The target was an acyltransferase from Gammaproteobacteria, possibly just one domain of it.

Target sequence: MKVFKCYELPSQVILKGEFDETCEVSFSQESLKALELGKLKLRIHKHGGRKAKISSLNISIESISGNISIFVGNDNSSVSLGLNTIGAYDLRLWRTSKIVIGKYTTSNGVRIVCNNSEFICGEDCMFSDNILIQSADQHGIVDLEAGAIINNNYKSVVLGNHVWLGRNSTITANASIGEGAVIGTAATVTSKIPAKVIAVGVPARVIKENHTWCRSPVSLDLFAKQYIDEIC

Starting nanobody, numbered straight along the chain rather than by an antibody scheme: QVQLVETGGGLVQAGGSLRLSCATSGFTSIIPIAGWYRQAPGKERELVASIRNDGKIYYADSVKGRFTISRDNAKNTISLEMNSLKPDDTAVYYCNIPISEGGYTENWGQGTQVTVSS

Modelled complex:
Amino acid sequence: MKVFKCYELPSQVILKGEFDETCEVSFSQESLKALELGKLKLRIHKHGGRKAKISSLNISIESISGNISIFVGNDNSSVSLGLNTIGAYDLRLWRTSKIVIGKYTTSNGVRIVCNNSEFICGEDCMFSDNILIQSADQHGIVDLEAGAIINNNYKSVVLGNHVWLGRNSTITANASIGEGAVIGTAATVTSKIPAKVIAVGVPARVIKENHTWCRSPVSLDLFAKQYIDEIC
Amino acid sequence: QVQLVETGGGLVQAGGSLRLSCATSGFTSIIPIAGWYRQAPGKERELVASIRNDGKIYYADSVKGRFTISRDNAKNTISLEMNSLKPDDTAVYYCNIPISEGGYTENWGQGTQVTVSS
Repeated sequence: MKVFKCYELPSQVILKGEFDETCEVSFSQESLKALELGKLKLRIHKHGGRKAKISSLNISIESISGNISIFVGNDNSSVSLGLNTIGAYDLRLWRTSKIVIGKYTTSNGVRIVCNNSEFICGEDCMFSDNILIQSADQHGIVDLEAGAIINNNYKSVVLGNHVWLGRNSTITANASIGEGAVIGTAATVTSKIPAKVIAVGVPARVIKENHTWCRSPVSLDLFAKQYIDEIC
Repeated sequence: QVQLVETGGGLVQAGGSLRLSCATSGFTSIIPIAGWYRQAPGKERELVASIRNDGKIYYADSVKGRFTISRDNAKNTISLEMNSLKPDDTAVYYCNIPISEGGYTENWGQGTQVTVSS
């Protein structure tokens, strides 16, 4: 991994806003090469109305192609895109937040919003397009009897390995999705989805058990076969 | 412009050995994952072995202990060493690299014939 301060980033990286010396961005050799060849595009923006420089940001990129946009509003956030990650990621971090994308994961278009929260996915996930992952509410919910905000706690959204998020699906706070699960087109996941199921609808409900997915429509592909053999 | 060329096939007697090689061109990065499939006449194409660039390896049950997949990252080549060959191993062997900048795609070679005589 080669480590850069934000003010020392390669010219191919689009940087907007002020980031102090505590912020670091690291690249694998393959990611840095992909960036230089224009196969990987990276944009890092300071976002929101805060005057102070962003501090304590840590970004680790091992992606080999795609478009990555990272918007940061506050201090103490981290983003990790694992080995051989590919595709389009729109990552928005508010307050102390963390995003981890497991190795070999692909995305045709996902927006991940974290606000005092984290999103973590395992290996070889497939995000279709127009996916929204809202890992925390961005505003307070007030209980009128208590006179108090009830949702100001650290949230975590976790996907296991080999999860398929269908086109237009939405994942909200307190959701978790077990390994090998399939989330259908336009489904909204608001709670725990077990491993190796197909879940659909708003809110998402399990419609098939003991099922998973593969990238090829006609044969078990390399990733799927490895996954299936590991769980059998 | 991604191209895969399989070599090393041929006729061999049962119990013999062959080494298949997949030469790749048009790739500018280390190959994330590659595999060998085979297709016998009248049968569906089946996965034989695969290797990830993190070191994880898969073998089909029918070839475990007899076949060894390996990779040379410097040359971007993927090899399959086949030992203790059986007549049931007779097939066209294909190299496959499921990568693109936009996600999963299928890149196949033209195949190399392996024939194992009894």

Every structure and outcome here was predicted by computer, and none has been tested in the laboratory.

## Mutant 1: position 33

We begin in the binder's CDR1, with methionine in place of Ile33. Per the model, this probably left recognition of the target intact. Isoleucine had rested against the target's helical Leu222 and Phe223, and methionine reached the same pair. One hydrophobic side chain seemingly stood in for another, and the starting design stayed.

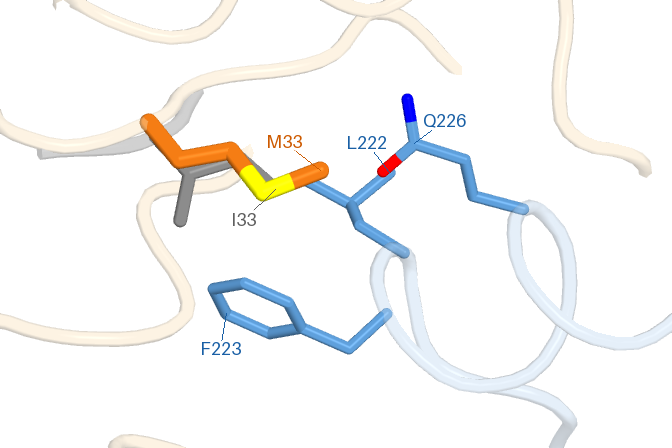
Methionine in place of Ile33 near Leu222, Phe223 and Gln226, with the old side chain gray, the new one orange and the target's residues blue. Only one of the repeated predictions is pictured each time, with dashes for its possible hydrogen bonds; the description keeps to bonds found in a majority of the models.

## Mutant 2: position 32

Next door came leucine in place of Pro32, and the computed call was that binding went down. Proline had touched the target's Asn84 and Tyr104. Leucine kept both and added Ile64, while the binder's Ile30 lost its backbone hydrogen bond to the target's Glu30. Leucine may have unsettled the loop in this setting, and the change was dropped.

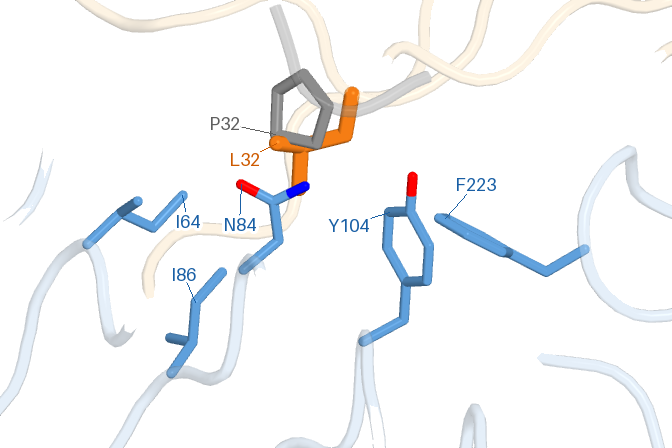
Leucine in place of Pro32, with the target's Ile64, Asn84, Ile86, Tyr104 and Phe223.

## Mutant 3: position 30

The mutant with lysine in place of Ile30, also in CDR1, was predicted to lower affinity. Isoleucine had leaned on the target's Glu30 and made a backbone hydrogen bond to it. You might have expected lysine to form a salt bridge there, but it only grazed the target's Asn84. It apparently gave up a contact for little return, so isoleucine stayed.

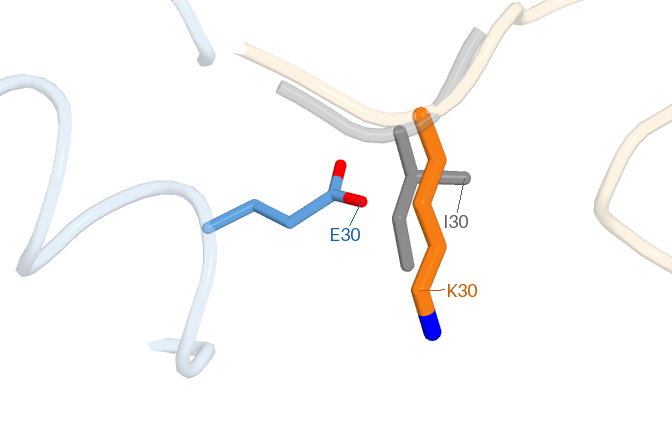
Lysine in place of Ile30, with the target's Glu30.

## Mutant 4: position 98

With alanine in place of Pro98, in CDR3, the binder was expected to bind more strongly than the starting design. Proline had pressed against the target's Leu222, which alanine hardly reached. The gains lay elsewhere: the binder's Pro32 met the target's Phe223, and the binder's Tyr104 touched the target's Ile86 and hydrogen-bonded to the backbone of Asn84. Although some other contacts were lost, removing the rigid ring may have let the loops settle better. This became the best design so far.

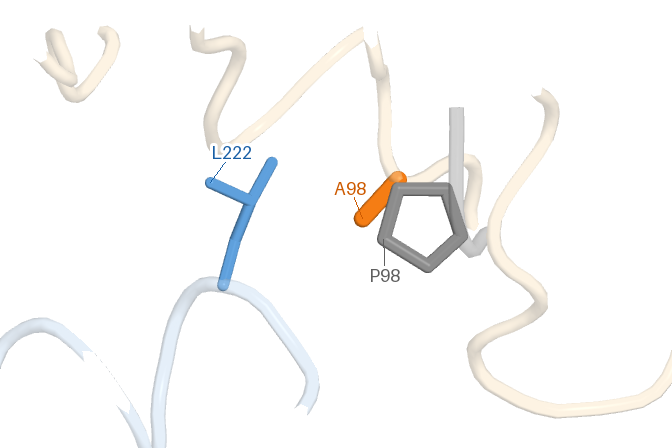
Alanine in place of Pro98, with the target's Leu222.

## Mutant 5: position 34

Then came proline in place of Ala34, at the end of CDR1. According to the model, this probably impaired recognition severely. Alanine had only brushed the target's Leu222, and the mutant could not be placed reliably on the target. Proline restricts the backbone and lacks an amide hydrogen, so it may have distorted the strand here. Alanine was kept.

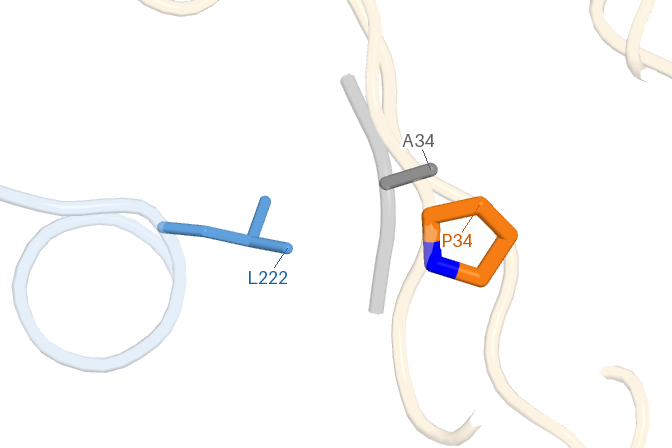
Proline in place of Ala34, with the target's Leu222.

## Mutant 6: positions 30, 35 and 52

This mutant combined methionine in place of Ile30, alanine in place of Gly35 and, in CDR2, glutamate in place of Arg52. Predicted binding fell sharply, with no trustworthy complex. Ile30 had touched the target's Glu30 and Ile64, and Gly35 lay just within reach of its Leu222. Arg52 had formed a salt bridge with the target's Glu123, despite the nearby positive Lys103. Reversing that charge could have caused repulsion from Glu123, but the changes cannot be judged separately. All were discarded.

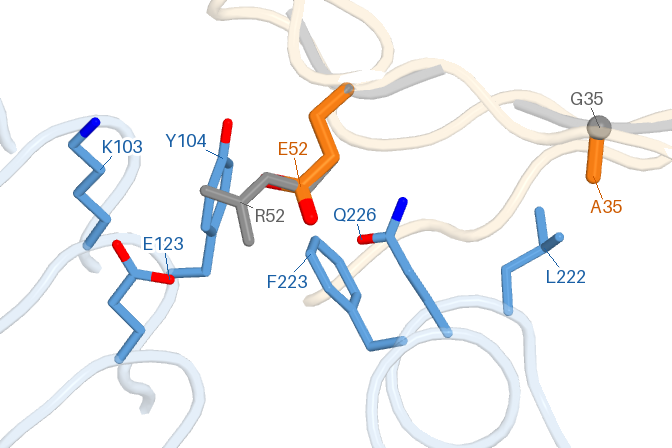
Glutamate in place of Arg52 and alanine in place of Gly35, overlaid on the earlier pose with the target's Lys103, Tyr104, Glu123 and Leu222.

## Mutant 7: positions 33, 53 and 54

Leucine in place of Ile33, aspartate in place of Asn53 and glycine in place of Asp54 were together predicted to lower affinity greatly. No dependable binding position emerged. Ile33 had contacted the target's Leu222, Phe223 and Gln226. In CDR2, Asn53 had hydrogen-bonded to the target's Asn84 and Tyr104, and Asp54 had paired with its Lys103. Aspartate lacks asparagine's side-chain donor, and glycine cannot form a salt bridge, but no single change can be blamed. None was kept.

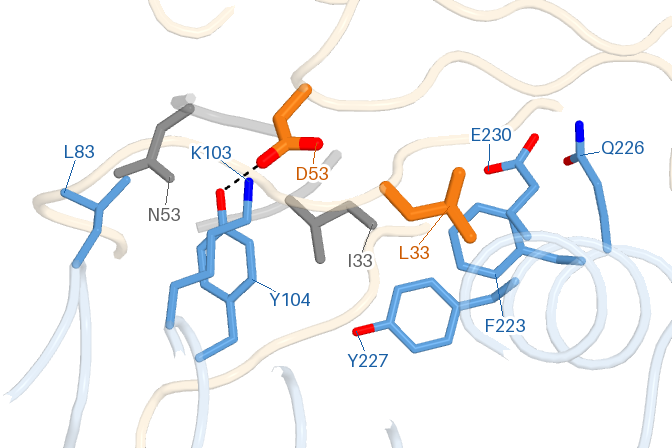
Leucine in place of Ile33 and aspartate in place of Asn53, with the target's Leu83, Lys103, Tyr104, Phe223 and Gln226.

## Mutant 8: position 35

With leucine in place of Gly35, the binder was expected to bind far more weakly. Glycine had made only glancing contact with the target's Leu222, and the mutant found no convincing fit. What looked like a gap to fill may have had no room for a side chain. Glycine remained.

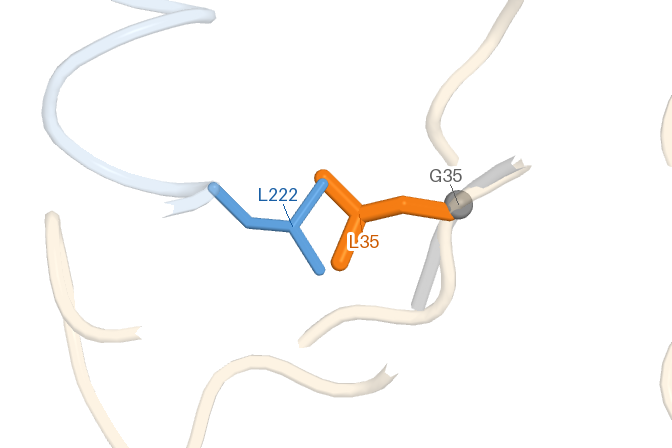
Leucine in place of Gly35, overlaid on the earlier pose with the target's Leu222.

## Mutant 9: position 100

Back in CDR3, phenylalanine in place of Ser100 probably left recognition about the same, by the model's account. Serine had scarcely touched the target's Ile64 and Ile86, whereas the ring lay against Ile86 and Thr106. However, the binder's Tyr104 lost its hold on those same residues, along with its hydrogen bond to the Asn84 backbone. This looked like an even trade, and serine stayed.

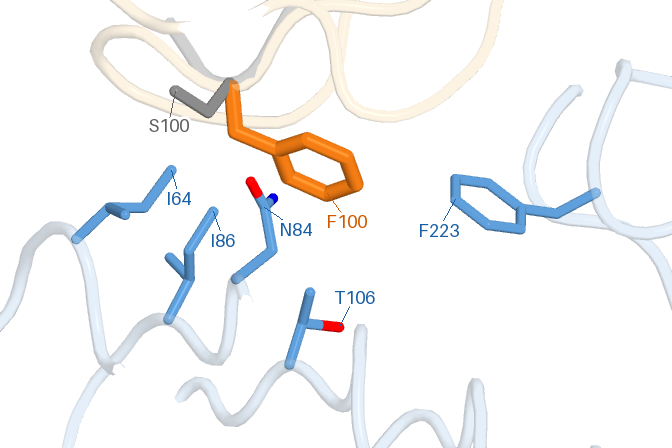
Phenylalanine in place of Ser100, with the target's Ile64, Ile86 and Thr106.

## Mutant 10: position 106

For aspartate in place of Glu106, further along CDR3, the computed call was that binding went up. Glutamate had hydrogen-bonded to the backbone of the target's Leu222, but it also sat against the negatively charged Asp221. The shorter aspartate instead hydrogen-bonded to the target's Ser216 and Ser219 and touched Val218. Exchanging an acidic neighbour for serine partners plausibly explained the gain. With Ala98 retained, this became the best design so far.

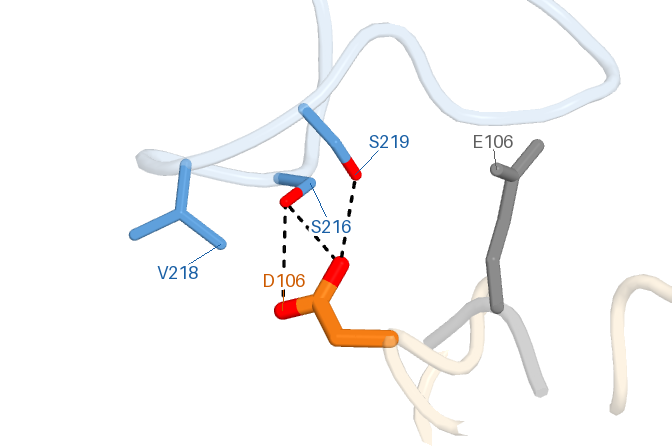
Aspartate in place of Glu106, with the old binder overlaid on the new pose beside the target's Ser216, Val218 and Ser219.

## Mutant 11: position 53

The mutant with serine in place of Asn53 was predicted to lower affinity greatly. Yet serine hydrogen-bonded to the target's Asn84 and Tyr104, just as asparagine had, and contacts elsewhere were both gained and lost. The contacts did not explain so large a drop. Asparagine was retained.

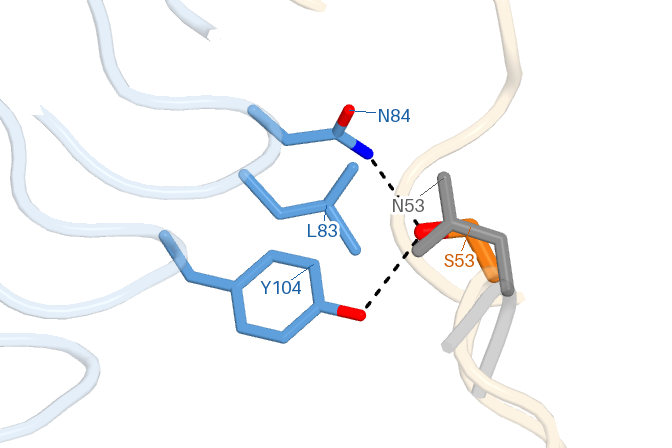
Serine in place of Asn53, with the target's Leu83, Asn84 and Tyr104.

## Mutant 12: positions 28, 50 and 58

With glutamine in place of Thr28 in CDR1, plus aspartate in place of Ser50 and valine in place of Tyr58 in CDR2, the binder was expected to bind much more weakly. Its position on the target became uncertain. Thr28 had skimmed the target's Lys39, and Ser50 its Leu222 and Gln226, while Tyr58 had stretched across Gln226, Asp229 and Glu230. Losing that broad ring or burying a charge near Leu222 could each have hurt. The whole set was dropped.

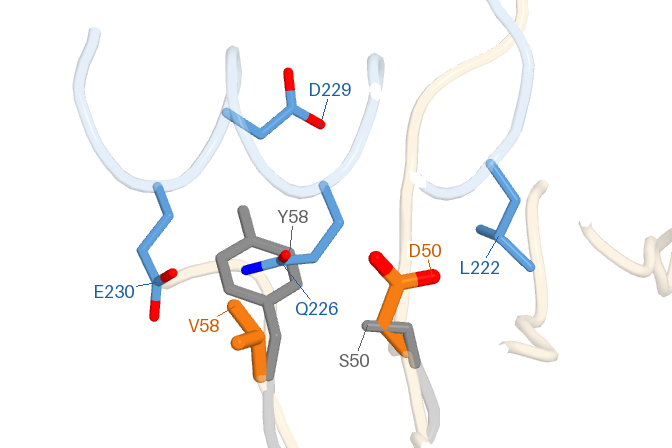
Valine in place of Tyr58 and aspartate in place of Ser50, overlaid on the earlier pose with the target's Leu222, Gln226, Asp229 and Glu230.

## Mutant 13: positions 32, 33 and 104

Next came leucine in place of Pro32, methionine in place of Ile33 and phenylalanine in place of the binder's Tyr104. Per the model, the combination probably enhanced recognition. Leucine kept proline's contacts with the target's Tyr104 and Phe223 and added Asn84, while methionine kept isoleucine's partners. Phenylalanine, like tyrosine, met the target's Arg215, Ser216 and Asp221, and it also reached Pro217. The binder's Ser50 regained a hydrogen bond to the target's Gln226.

Recall that in the starting design, leucine alone had been unfavorable and methionine neutral. It is tempting to credit phenylalanine, but it was never tried alone, and the background had changed too. All three went into the best design so far.

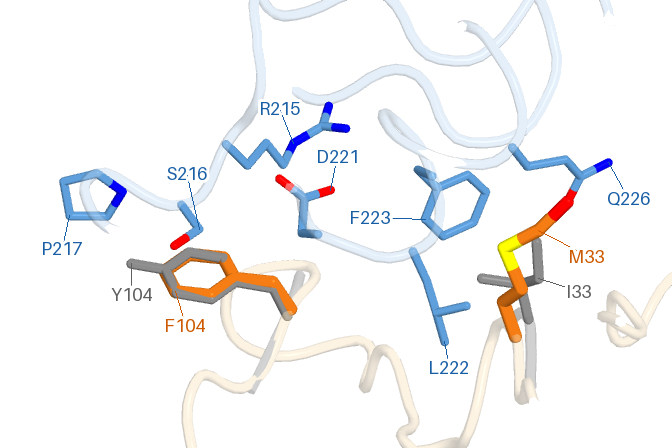
Phenylalanine in place of the binder's Tyr104 and methionine in place of Ile33, with the target's Arg215, Ser216, Pro217, Asp221, Leu222 and Phe223.

## Mutant 14: position 54

For asparagine in place of Asp54, modelled binding was down steeply, and no reliable complex formed. Aspartate had made a salt bridge with the target's Lys103 and hydrogen-bonded to its Tyr104. Asparagine has nearly the same shape but is neutral, which suggests that the charge mattered. Aspartate stayed.

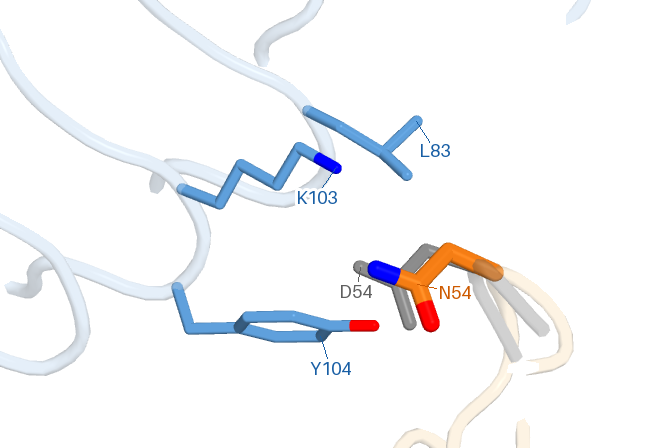
Asparagine in place of Asp54, overlaid on the earlier pose with the target's Leu83, Lys103 and Tyr104.

## Mutant 15: position 33

The mutant with phenylalanine in place of Met33 was predicted to lower affinity drastically. Methionine had nestled against the target's Leu222, Phe223 and Gln226, but the mutant could not be positioned with any certainty. A site that accepted isoleucine and methionine may have been too tight for a rigid ring. Methionine was kept.

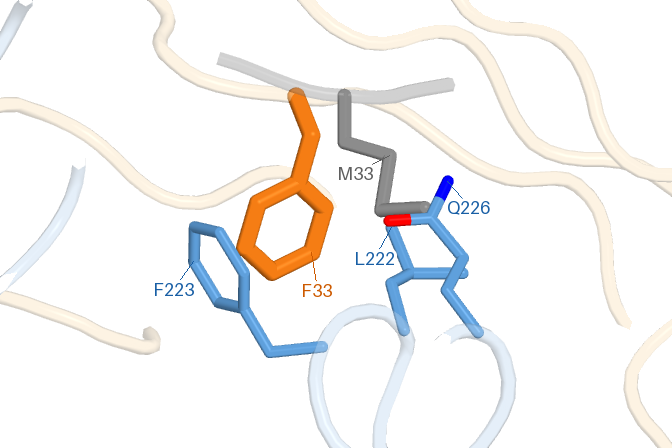
Phenylalanine in place of Met33, with the target's Leu222, Phe223 and Gln226.

## Mutant 16: positions 54, 56 and 106

With methionine in place of Asp54, arginine in place of Lys56 and threonine in place of Asp106, the binder was expected to bind far more weakly, and it had no credible placement. Asp54 and Lys56 had formed salt bridges with the target's Lys103 and Glu230, respectively, and Asp106 had engaged its Ser216 and Ser219. Losing the charge at 54 might have sufficed, given the asparagine result, so we learned little about the other changes. None was carried forward.

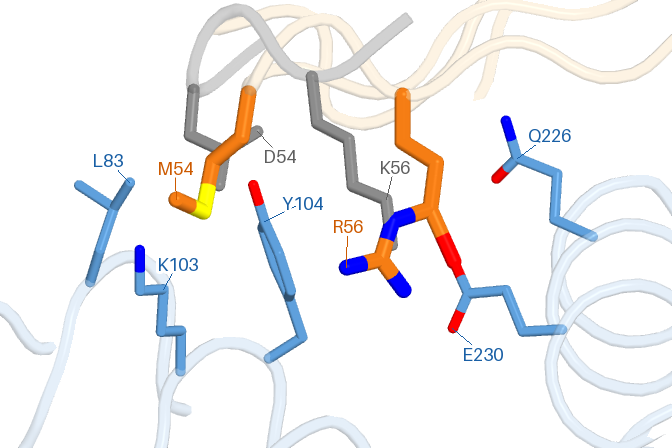
Methionine in place of Asp54 and arginine in place of Lys56, with the target's Lys103, Tyr104, Gln226 and Glu230.

## What the target wants

The best design overall was mutant 13, carrying Leu32, Met33, Ala98, Phe104 and Asp106. It was predicted to bind far better than the starting nanobody, with a confidently modelled interface.

Final sequence: QVQLVETGGGLVQAGGSLRLSCATSGFTSIILMAGWYRQAPGKERELVASIRNDGKIYYADSVKGRFTISRDNAKNTISLEMNSLKPDDTAVYYCNIAISEGGFTDNWGQGTQVTVSS

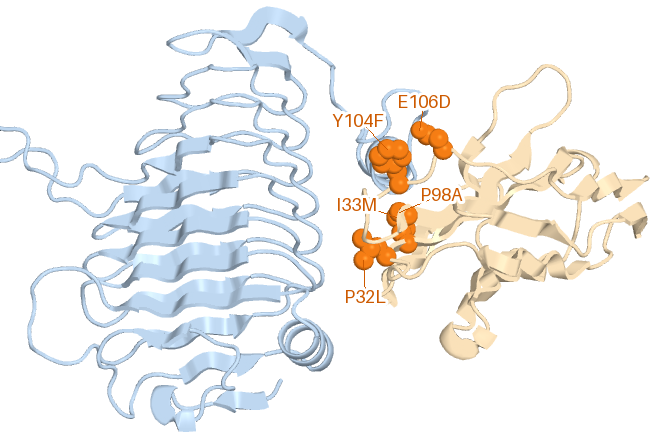
The whole final complex, with the target pale blue, the binder pale orange and the side chains that differ from the start as orange spheres.

So what did the predictions favor? Around the target's Leu222 and Phe223, they favored hydrophobic side chains of modest size: methionine or isoleucine at binder position 33 and alanine at 98, with Ala34 and Gly35 left alone. The framework's Tyr37 and Leu47 also lay against that helix. Leucine at 32 was favored only in combination.

In CDR2, they favored keeping the polar residues, especially Asn53 beside the target's Asn84 and Tyr104, and a negative charge at 54 facing its Lys103. Arg52 and Lys56 paired with the target's Glu123 and Glu230, and Tyr58 covered the helix near Asp229, though none of these was tested alone. In CDR3, the predictions favored a short acid at 106 for the target's Ser216 and Ser219, and both tyrosine and phenylalanine at 104 fitted beside its Arg215.

They argued against lysine at 30, an aromatic ring at 33, proline at 34, bulk at 35, serine at 53 and losing the charge at 54.